The target was a protein N-acetyltransferase of the RimJ/RimL family, from Ekhidna.

Target sequence: MKKFYIPLSDDLITLLPMTKEHVLEMRKLSGDADVWTWYTEDLTSPDALQDWMMKRFEESQRGEKMTYAVQLNETGGIIGSSSYGHIDWEEKGIEIGWTWLGKKYIGSGINKHMKFLMLHHAFETMEIERLELRTDELNTRSRKAMEKIGAKHDGTLRNHRSTQGRKRRNTVVYSIIKSEWPEIKTTIFKEF

Starting minibinder sequence: MPPTQDERDLARIIRLAERLLRSGSLDDYFAVVNAIHTGYVRQKRKKSSPEVEELIAFYSRLLEELDASSDPETLRRLIRELRRMLRKVKRRR

In silico complex, binder last:
């Protein structure tokens, strides 16, 4: 896992293996409750953010996640996070998720850069066979974003888990498979 | 004279590498790798010059070497090389 848990960058952003210093910087963004609307946890409070950090570090040490801090190259500032998780090295399955961006960066095109970097690394370096994206069934914007990058709806996990609103959610599962990536790369991501 | 950004980048990498040498922690390993990569990205955004290309190559090699090994002997050697490069960059102002 350490072999693949490396910085990924393009002209706009750099995805950095998350450190404690990055999480301290995330505090500038995490206090806005609007960031957490669709996230499984509410990280508004400093204590919640610290607990989140410790959980991600423990998961990384166990080889269960690769969590990135998202850096904007122009400013050097940390603007969000995303992760690989549910990693199955034997079957070459992976999920991209646990994604959040500071409110002013939502809808800015940055998410497409993040997805390109992570899809490219997954399929071309980690040689993944199946990549999953998951979201709340009711999160229409996230579902449309997944469809726009060529992911296909595989199904809905009914009553899948509780969220910070204490309501159980249905989770939709989308996927991209290895054989689809070359066409997605050269059409949807042709500018990349 | 105040340090340039290139000098600040190298000095920060040195401090983090010295910390990693003492701690051996994964967090400090990533801090070193991230600091080197940040310097690399900063050089890649500049107009090409022999000085810029030298730092790009230097940072690229450090990243490769740290990917292969982060044992104390490797770290001490990398710190010596970083200090030499910092002196070289200071001579350019």
């Amino acid at each position: 896992m350490k072999k693949f848990y490396i910085p990924l960058s393009d002209d706009l952003i750099t995805l950095l293996p998350m450190t404690k210093e990055h999480v301290l910087e995330m505090r500038k963004l995490s206090g806005d409750a609007d960031v957490w609307t669709w996230y499984t946890e509410d990280l508004t409070s400093p204590d919640a953010l610290q607990d989140w950090m410790m959980k991600r570090f423990e998961e990384s040490q166990r080889g269960e996640k690769m969590t990135y801090a998202v850096q904007l190259n122009e400013t050097g500032g940390i603007i969000g996070s995303s992760s690989y998780g549910h990693i199955d090295w034997e079957e070459k399955g992976i999920e991209i998720g646990w994604t959040w961006l500071g409110k002013k960066y939502i809808g800015s095109g940055i998410n497409k850069h993040m997805k390109f970097l992570m899809l490219h690394h997954a399929f071309e370096t980690m040689e993944i066979e199946r990549l999953e994206l998951r979201t709340d069934e009711l999160n229409t914007r996230s579902r449309k974003a997944m469809e726009k990058i060529g992911a296909k709806h595989d199904g809905t996990l009914r009553n899948h888990r509780s969220t910070q609103g204490r309501k159980r959610r249905n989770t939709v599962v989308y996927s991209i498979i290895k054989s689809e990536w070359p066409e997605i790369k050269t059409t949807i991501f042709k500018e990349f | 004279m105040p340090p340039t950004q290139d000098e600040r980048d190298l000095a920060r990498i040195i401090r983090l590498a010295e910390r990693l040498l003492r701690s051996g922690s994964l967090d400090d390993y990533f801090a070193v790798v991230n600091a080197i990569h940040t310097g690399y990205v900063r050089q890649k955004r500049k107009k090409s010059s022999p000085e810029v290309e030298e730092l790009i190559a230097f940072y690229s090699r450090l990243l490769e070497e740290l990917d292969a090994s982060s044992d104390p002997e490797t770290l001490r050697r990398l710190i010596r090389e970083l200090r030499r490069m910092l002196r070289k960059v200071k001579r350019r102002r």

Nothing was measured in a lab: all structures and effects on binding were computed predictions.

Trial 1 made the edit F30->L in the binder's second helix, and predicted affinity decreased sharply. F30 had rested against the target's Y5 and P17, whereas the leucine variant could not be placed on the target with confidence. Aromatic rings pair well with both tyrosine and proline, and the smaller, branched leucine probably could not supply the same flat surface.

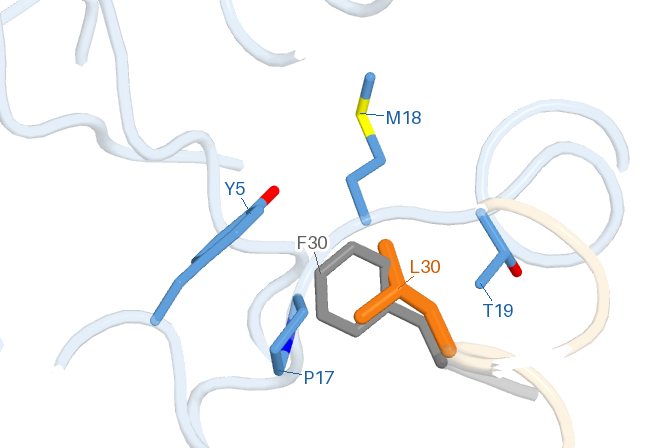
F30->L beside target Y5, P17, M18 and T19, with the old side chain in gray, the new one in orange and target residues in blue. The close-ups each come from a single predicted structure, whose polar contacts are dashed; the text follows the consensus of the predictions, so the two can differ.

In trial 2, H37->F, farther along the same helix, made the modelled interaction stronger. Histidine had touched only the target's P7, while phenylalanine also reached S9 and T14, suggesting that a larger, less polar ring covered this patch better. Elsewhere, binder R19 gained a salt bridge with target E21, and binder V41 lost contact with target N73. This variant became the parent sequence, the base for further edits.

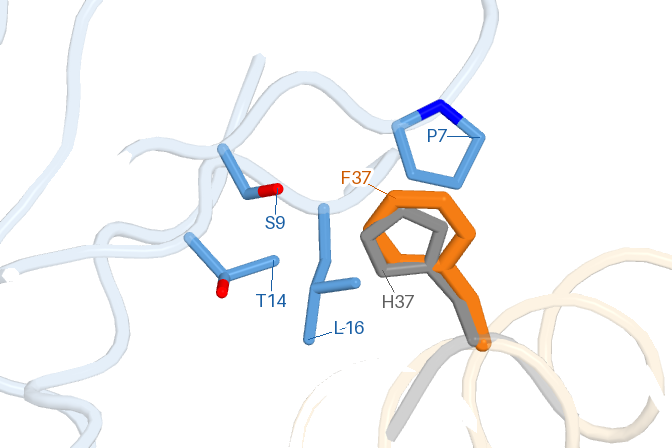
H37->F with target P7, S9, T14 and L16.

Trial 3 tried L26->E, early in the second helix, which was predicted to be very damaging. L26 had made no persistent contact with the target, and the variant had no reliable bound arrangement, so the contacts did not explain the loss.

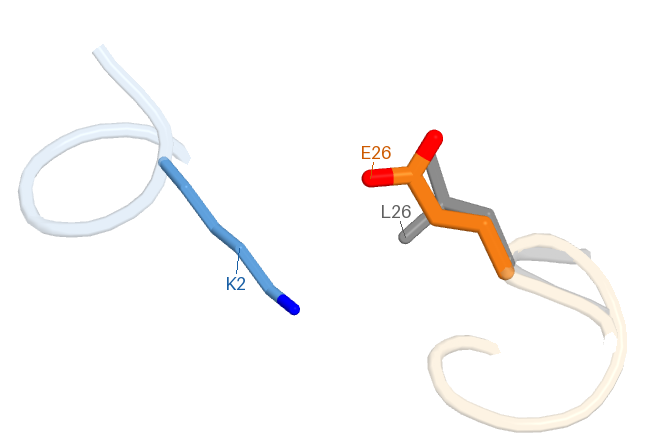
L26->E overlaid on the parent sequence's pose, near target K2.

Trial 4 combined F30->Q/V33->E/F37->L, and the modelled interaction got far weaker. In the parent sequence these residues formed a nonpolar stripe along the second helix: F30 met target Y5 and P17, V33 met P7, and F37 met P7, S9 and T14. The variant found no convincing placement. Removing both rings and adding polar groups plausibly spoiled the stripe, though no single edit could be blamed.

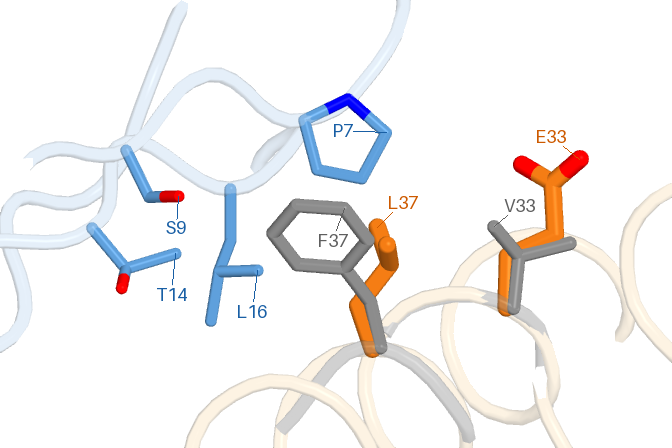
F37->L and V33->E on the parent sequence's pose, with target P7, S9, T14 and L16.

With F30->Y in trial 5, predicted affinity increased. Tyrosine lay against target Y5 and P17 just as phenylalanine had, consistent with the need for a ring suggested by trial 1. Its hydroxyl showed no new hydrogen bond, leaving the source of the gain unclear. Y30 joined F37 in the parent sequence.

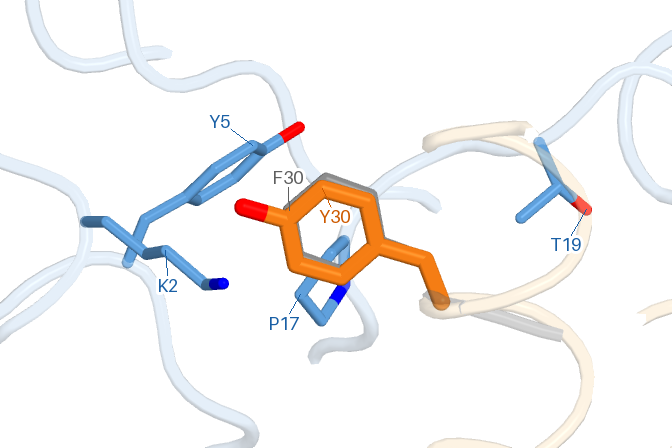
F30->Y among target K2, Y5, P17 and T19.

Trial 6 applied L26->E to this updated parent sequence, and predicted affinity again decreased steeply. As before, the leucine had no stable partner on the target and the variant's position was uncertain. The charge may have disturbed the binder's own packing, but the interface contacts could not show that.

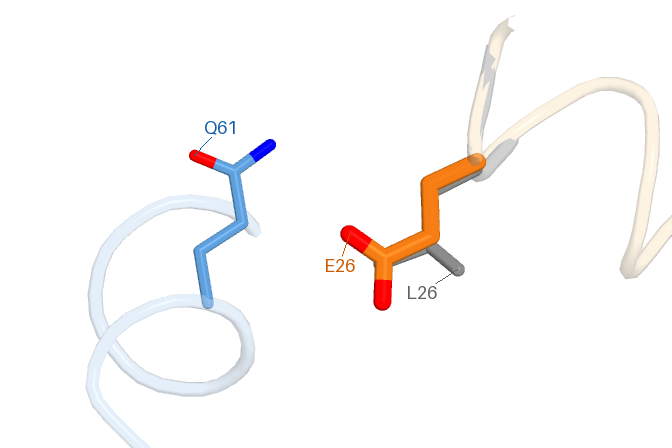
L26->E superimposed on the parent sequence's pose, with target Q61.

Trial 7, R19->I/Y30->F/F37->A, was predicted to be highly damaging. R19, in the binder's first helix, had by then only grazed target E21, and the edit at position 30 undid trial 5. Alanine at 37 removed the ring that had covered target P7, S9 and T14. That loss was a reasonable suspect, but it was not tested alone, and the variant gave no dependable complex to inspect.

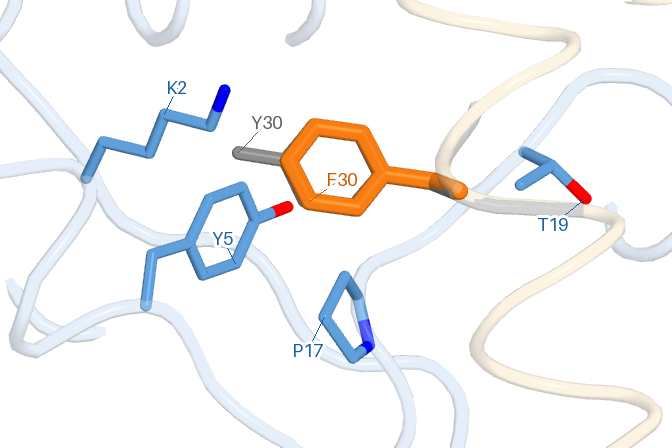
Y30->F laid onto the parent sequence's pose, with target K2, Y5, P17 and T19.

Trial 8 placed E73->P in the binder's fourth helix, and it was predicted to be tolerated, with affinity about unchanged. Neither residue made lasting contact with the target. Proline often disrupts helices, but here it brought no evident cost or benefit, and the parent sequence kept E73.

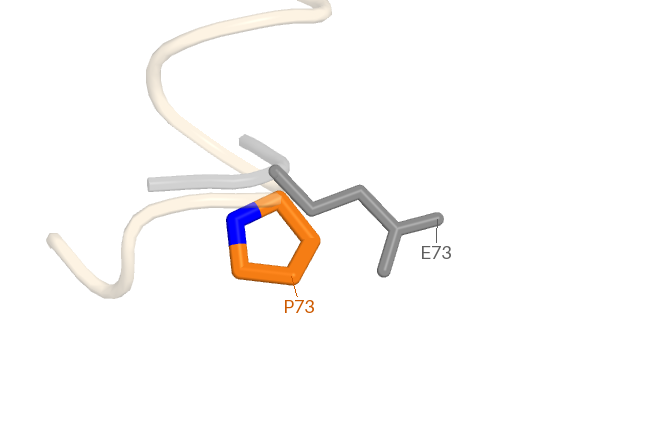
E73->P, with no target residue close enough to draw.

In trial 9, R12->E in the first helix made the modelled interaction much weaker. R12 had formed a salt bridge with the target's E21, and the glutamate held no steady contact in its place. Reversing the charge removed that attraction and may also have pushed the helix away from E21.

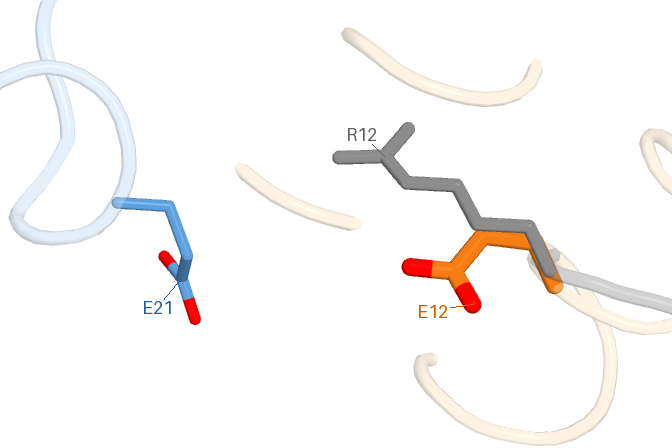
R12->E with target E21.

Trial 10 introduced T38->Y in the second helix, and predicted affinity decreased greatly. The small threonine had made a hydrogen bond to Q71 on a target strand, while the variant could not be positioned reliably. Tyrosine also carries a hydroxyl, but at the far end of a bulky ring, so it probably could not reproduce that bond and may have crowded the site.

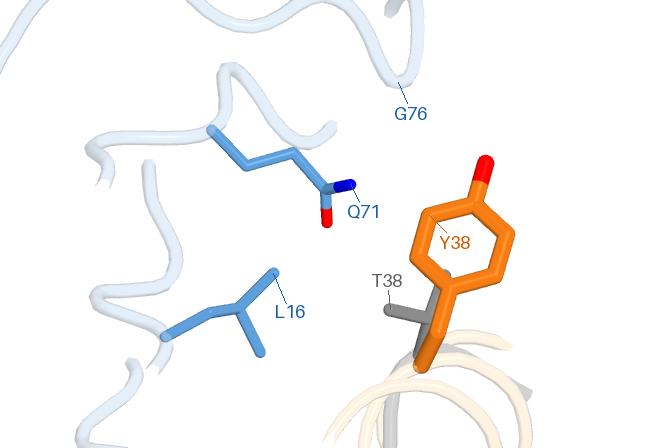
T38->Y near target L16, Q71 and G76.

After F37->M in trial 11, the modelled interaction got much weaker. Methionine kept the contacts with target P7 and T14, lost S9 and picked up L16, while binder V41 regained its contact with target N73. The patch was therefore still occupied, which suggested that shape mattered: a flexible chain may have been a poor substitute for a rigid, nonpolar ring.

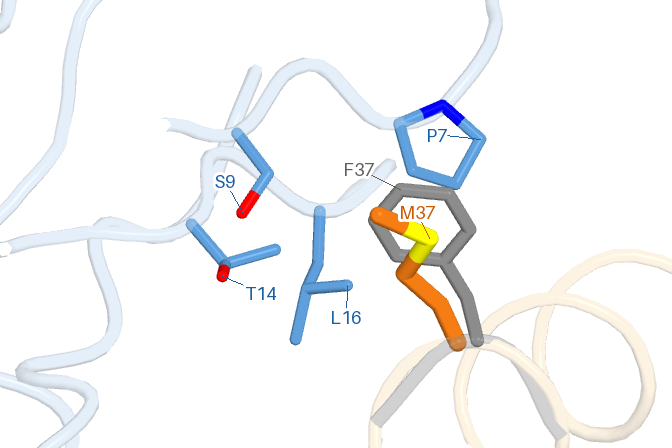
F37->M among target P7, S9, T14 and L16.

Trial 12 brought together I13->A/A31->S/S48->P, a set predicted to be advantageous. Binder positions 13, in the first helix, and 48, in a loop, had no sustained target contact before or after, and position 31 only brushed target T19 in either form. The contacts offered no explanation, although a subtle change in the binder's shape or stiffness was possible. All three edits entered the parent sequence, their separate contributions unknown.

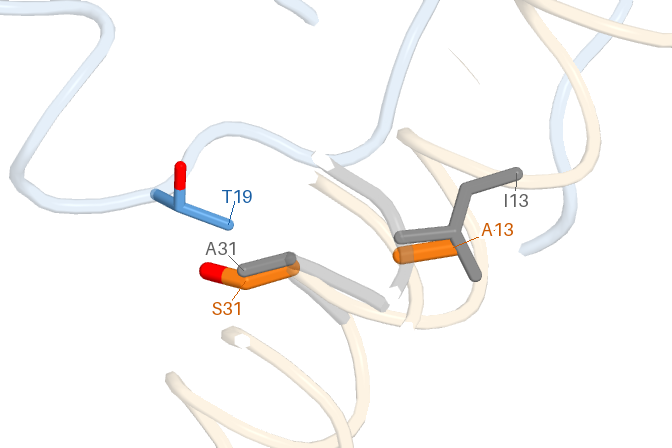
A31->S and I13->A, shown with target T19.

Trial 13 tested L26->E in this new background, and predicted affinity decreased. L26 had lightly touched target Q61, and this time E26 formed a salt bridge with target K2. The loss was milder than in trials 3 and 6, yet leucine was still preferred. An exposed salt bridge often yields little, because both charges already interact well with water, and this one apparently did not make up for losing leucine.

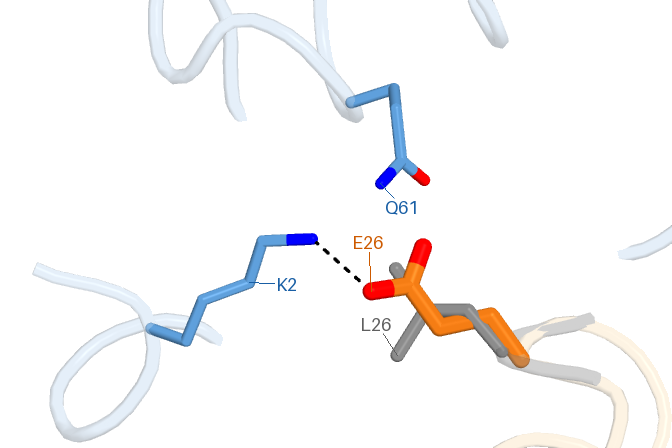
L26->E with target K2 and Q61.

In trial 14, the neighbouring edit D27->S weakened the modelled interaction. D27 had nestled against target T19 and K20 and made a hydrogen bond to the K20 backbone, whereas serine scarcely reached T19. Binder S31 gained a hydrogen bond to target E21, but binder R12 lost its salt bridge to that residue, and binder R19 came close to the like-charged target K20. The aspartate thus seemed to hold this end of the interface in alignment.

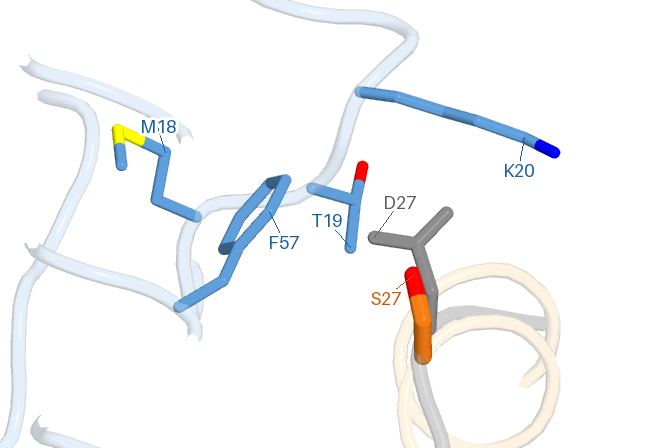
D27->S beside target M18, T19, K20 and F57.

Trial 15 made the edits L16->N/R19->F/Y30->L, which were predicted to be severely damaging. The binder's L16 and R19 had only skimmed target E21, while Y30 had sat against target Y5 and P17. No trustworthy bound structure emerged for the variant. The result echoed the leucine at position 30 in trial 1, although the first-helix edits could also have contributed.

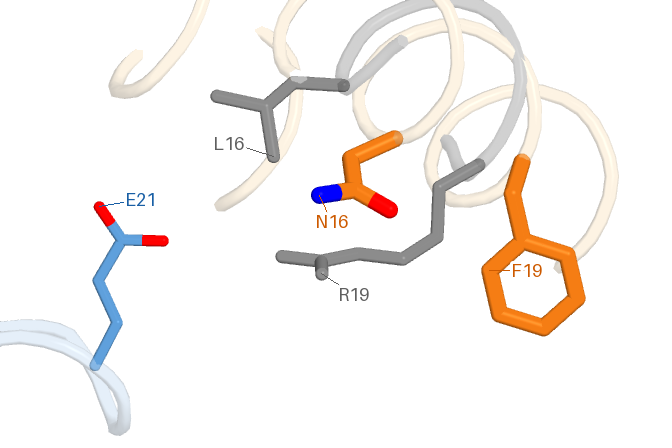
L16->N and R19->F overlaid on the parent sequence's pose, near target E21.

Trial 16 tried N34->A in the middle of the second helix, and predicted affinity increased. N34 had touched target L16 and made a hydrogen bond to the backbone of target P17. Alanine gave up that bond but kept the L16 contact, and binder F37 now reached target L16 as well. The smaller residue may have allowed closer packing while avoiding the cost of burying a polar amide. The edit was kept.

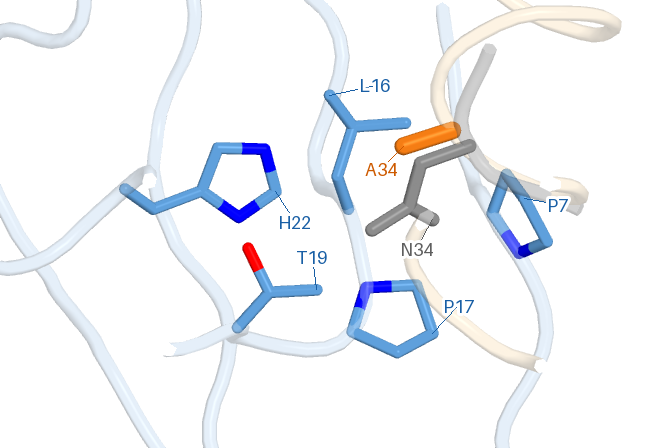
N34->A with target P7, L16, P17, T19 and H22.

That variant was the best design overall. It carried I13->A/F30->Y/A31->S/N34->A/H37->F/S48->P, its interface was modelled with confidence, and its predicted interaction was far stronger than that of the starting design.

Final sequence: MPPTQDERDLARAIRLAERLLRSGSLDDYYSVVAAIFTGYVRQKRKKPSPEVEELIAFYSRLLEELDASSDPETLRRLIRELRRMLRKVKRRR

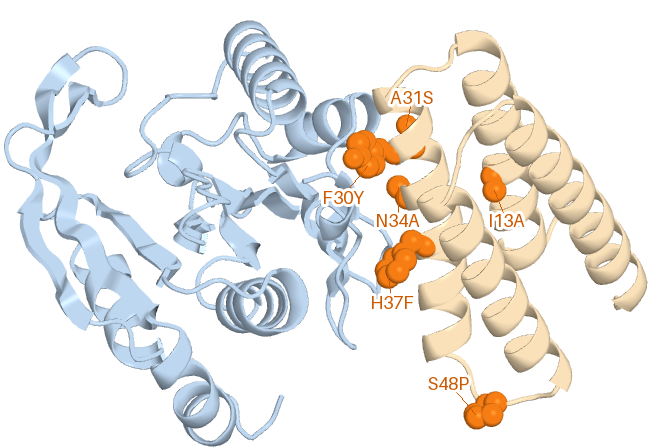
The whole final complex, with the target in pale blue, the binder in pale orange and side chains that differ from the start as orange spheres.

Against this target, the predictions favored a mostly nonpolar stripe along the binder's second helix, built around two aromatic rings. At position 30, facing target Y5 and P17, tyrosine did better than phenylalanine, and leucine did far worse. At position 37, facing target P7, S9, T14 and L16, phenylalanine beat both histidine and methionine. Between them, a small alanine at 34 was preferred to a hydrogen-bonding asparagine, and V33, never edited alone, lay against target P7.

Around that stripe, the predictions favored keeping specific polar partners: a positive R12 for target E21, an aspartate at 27 for the backbone of target K20, and a compact threonine at 38 for target Q71. Binder R45 also bonded to the backbone of target D11 and touched N73, though its importance went untested. The changes they argued against were losing either ring, reversing the charge at 12, trimming 27 to serine, putting a bulky ring at 38, and placing glutamate at 26, even where it gained a salt bridge.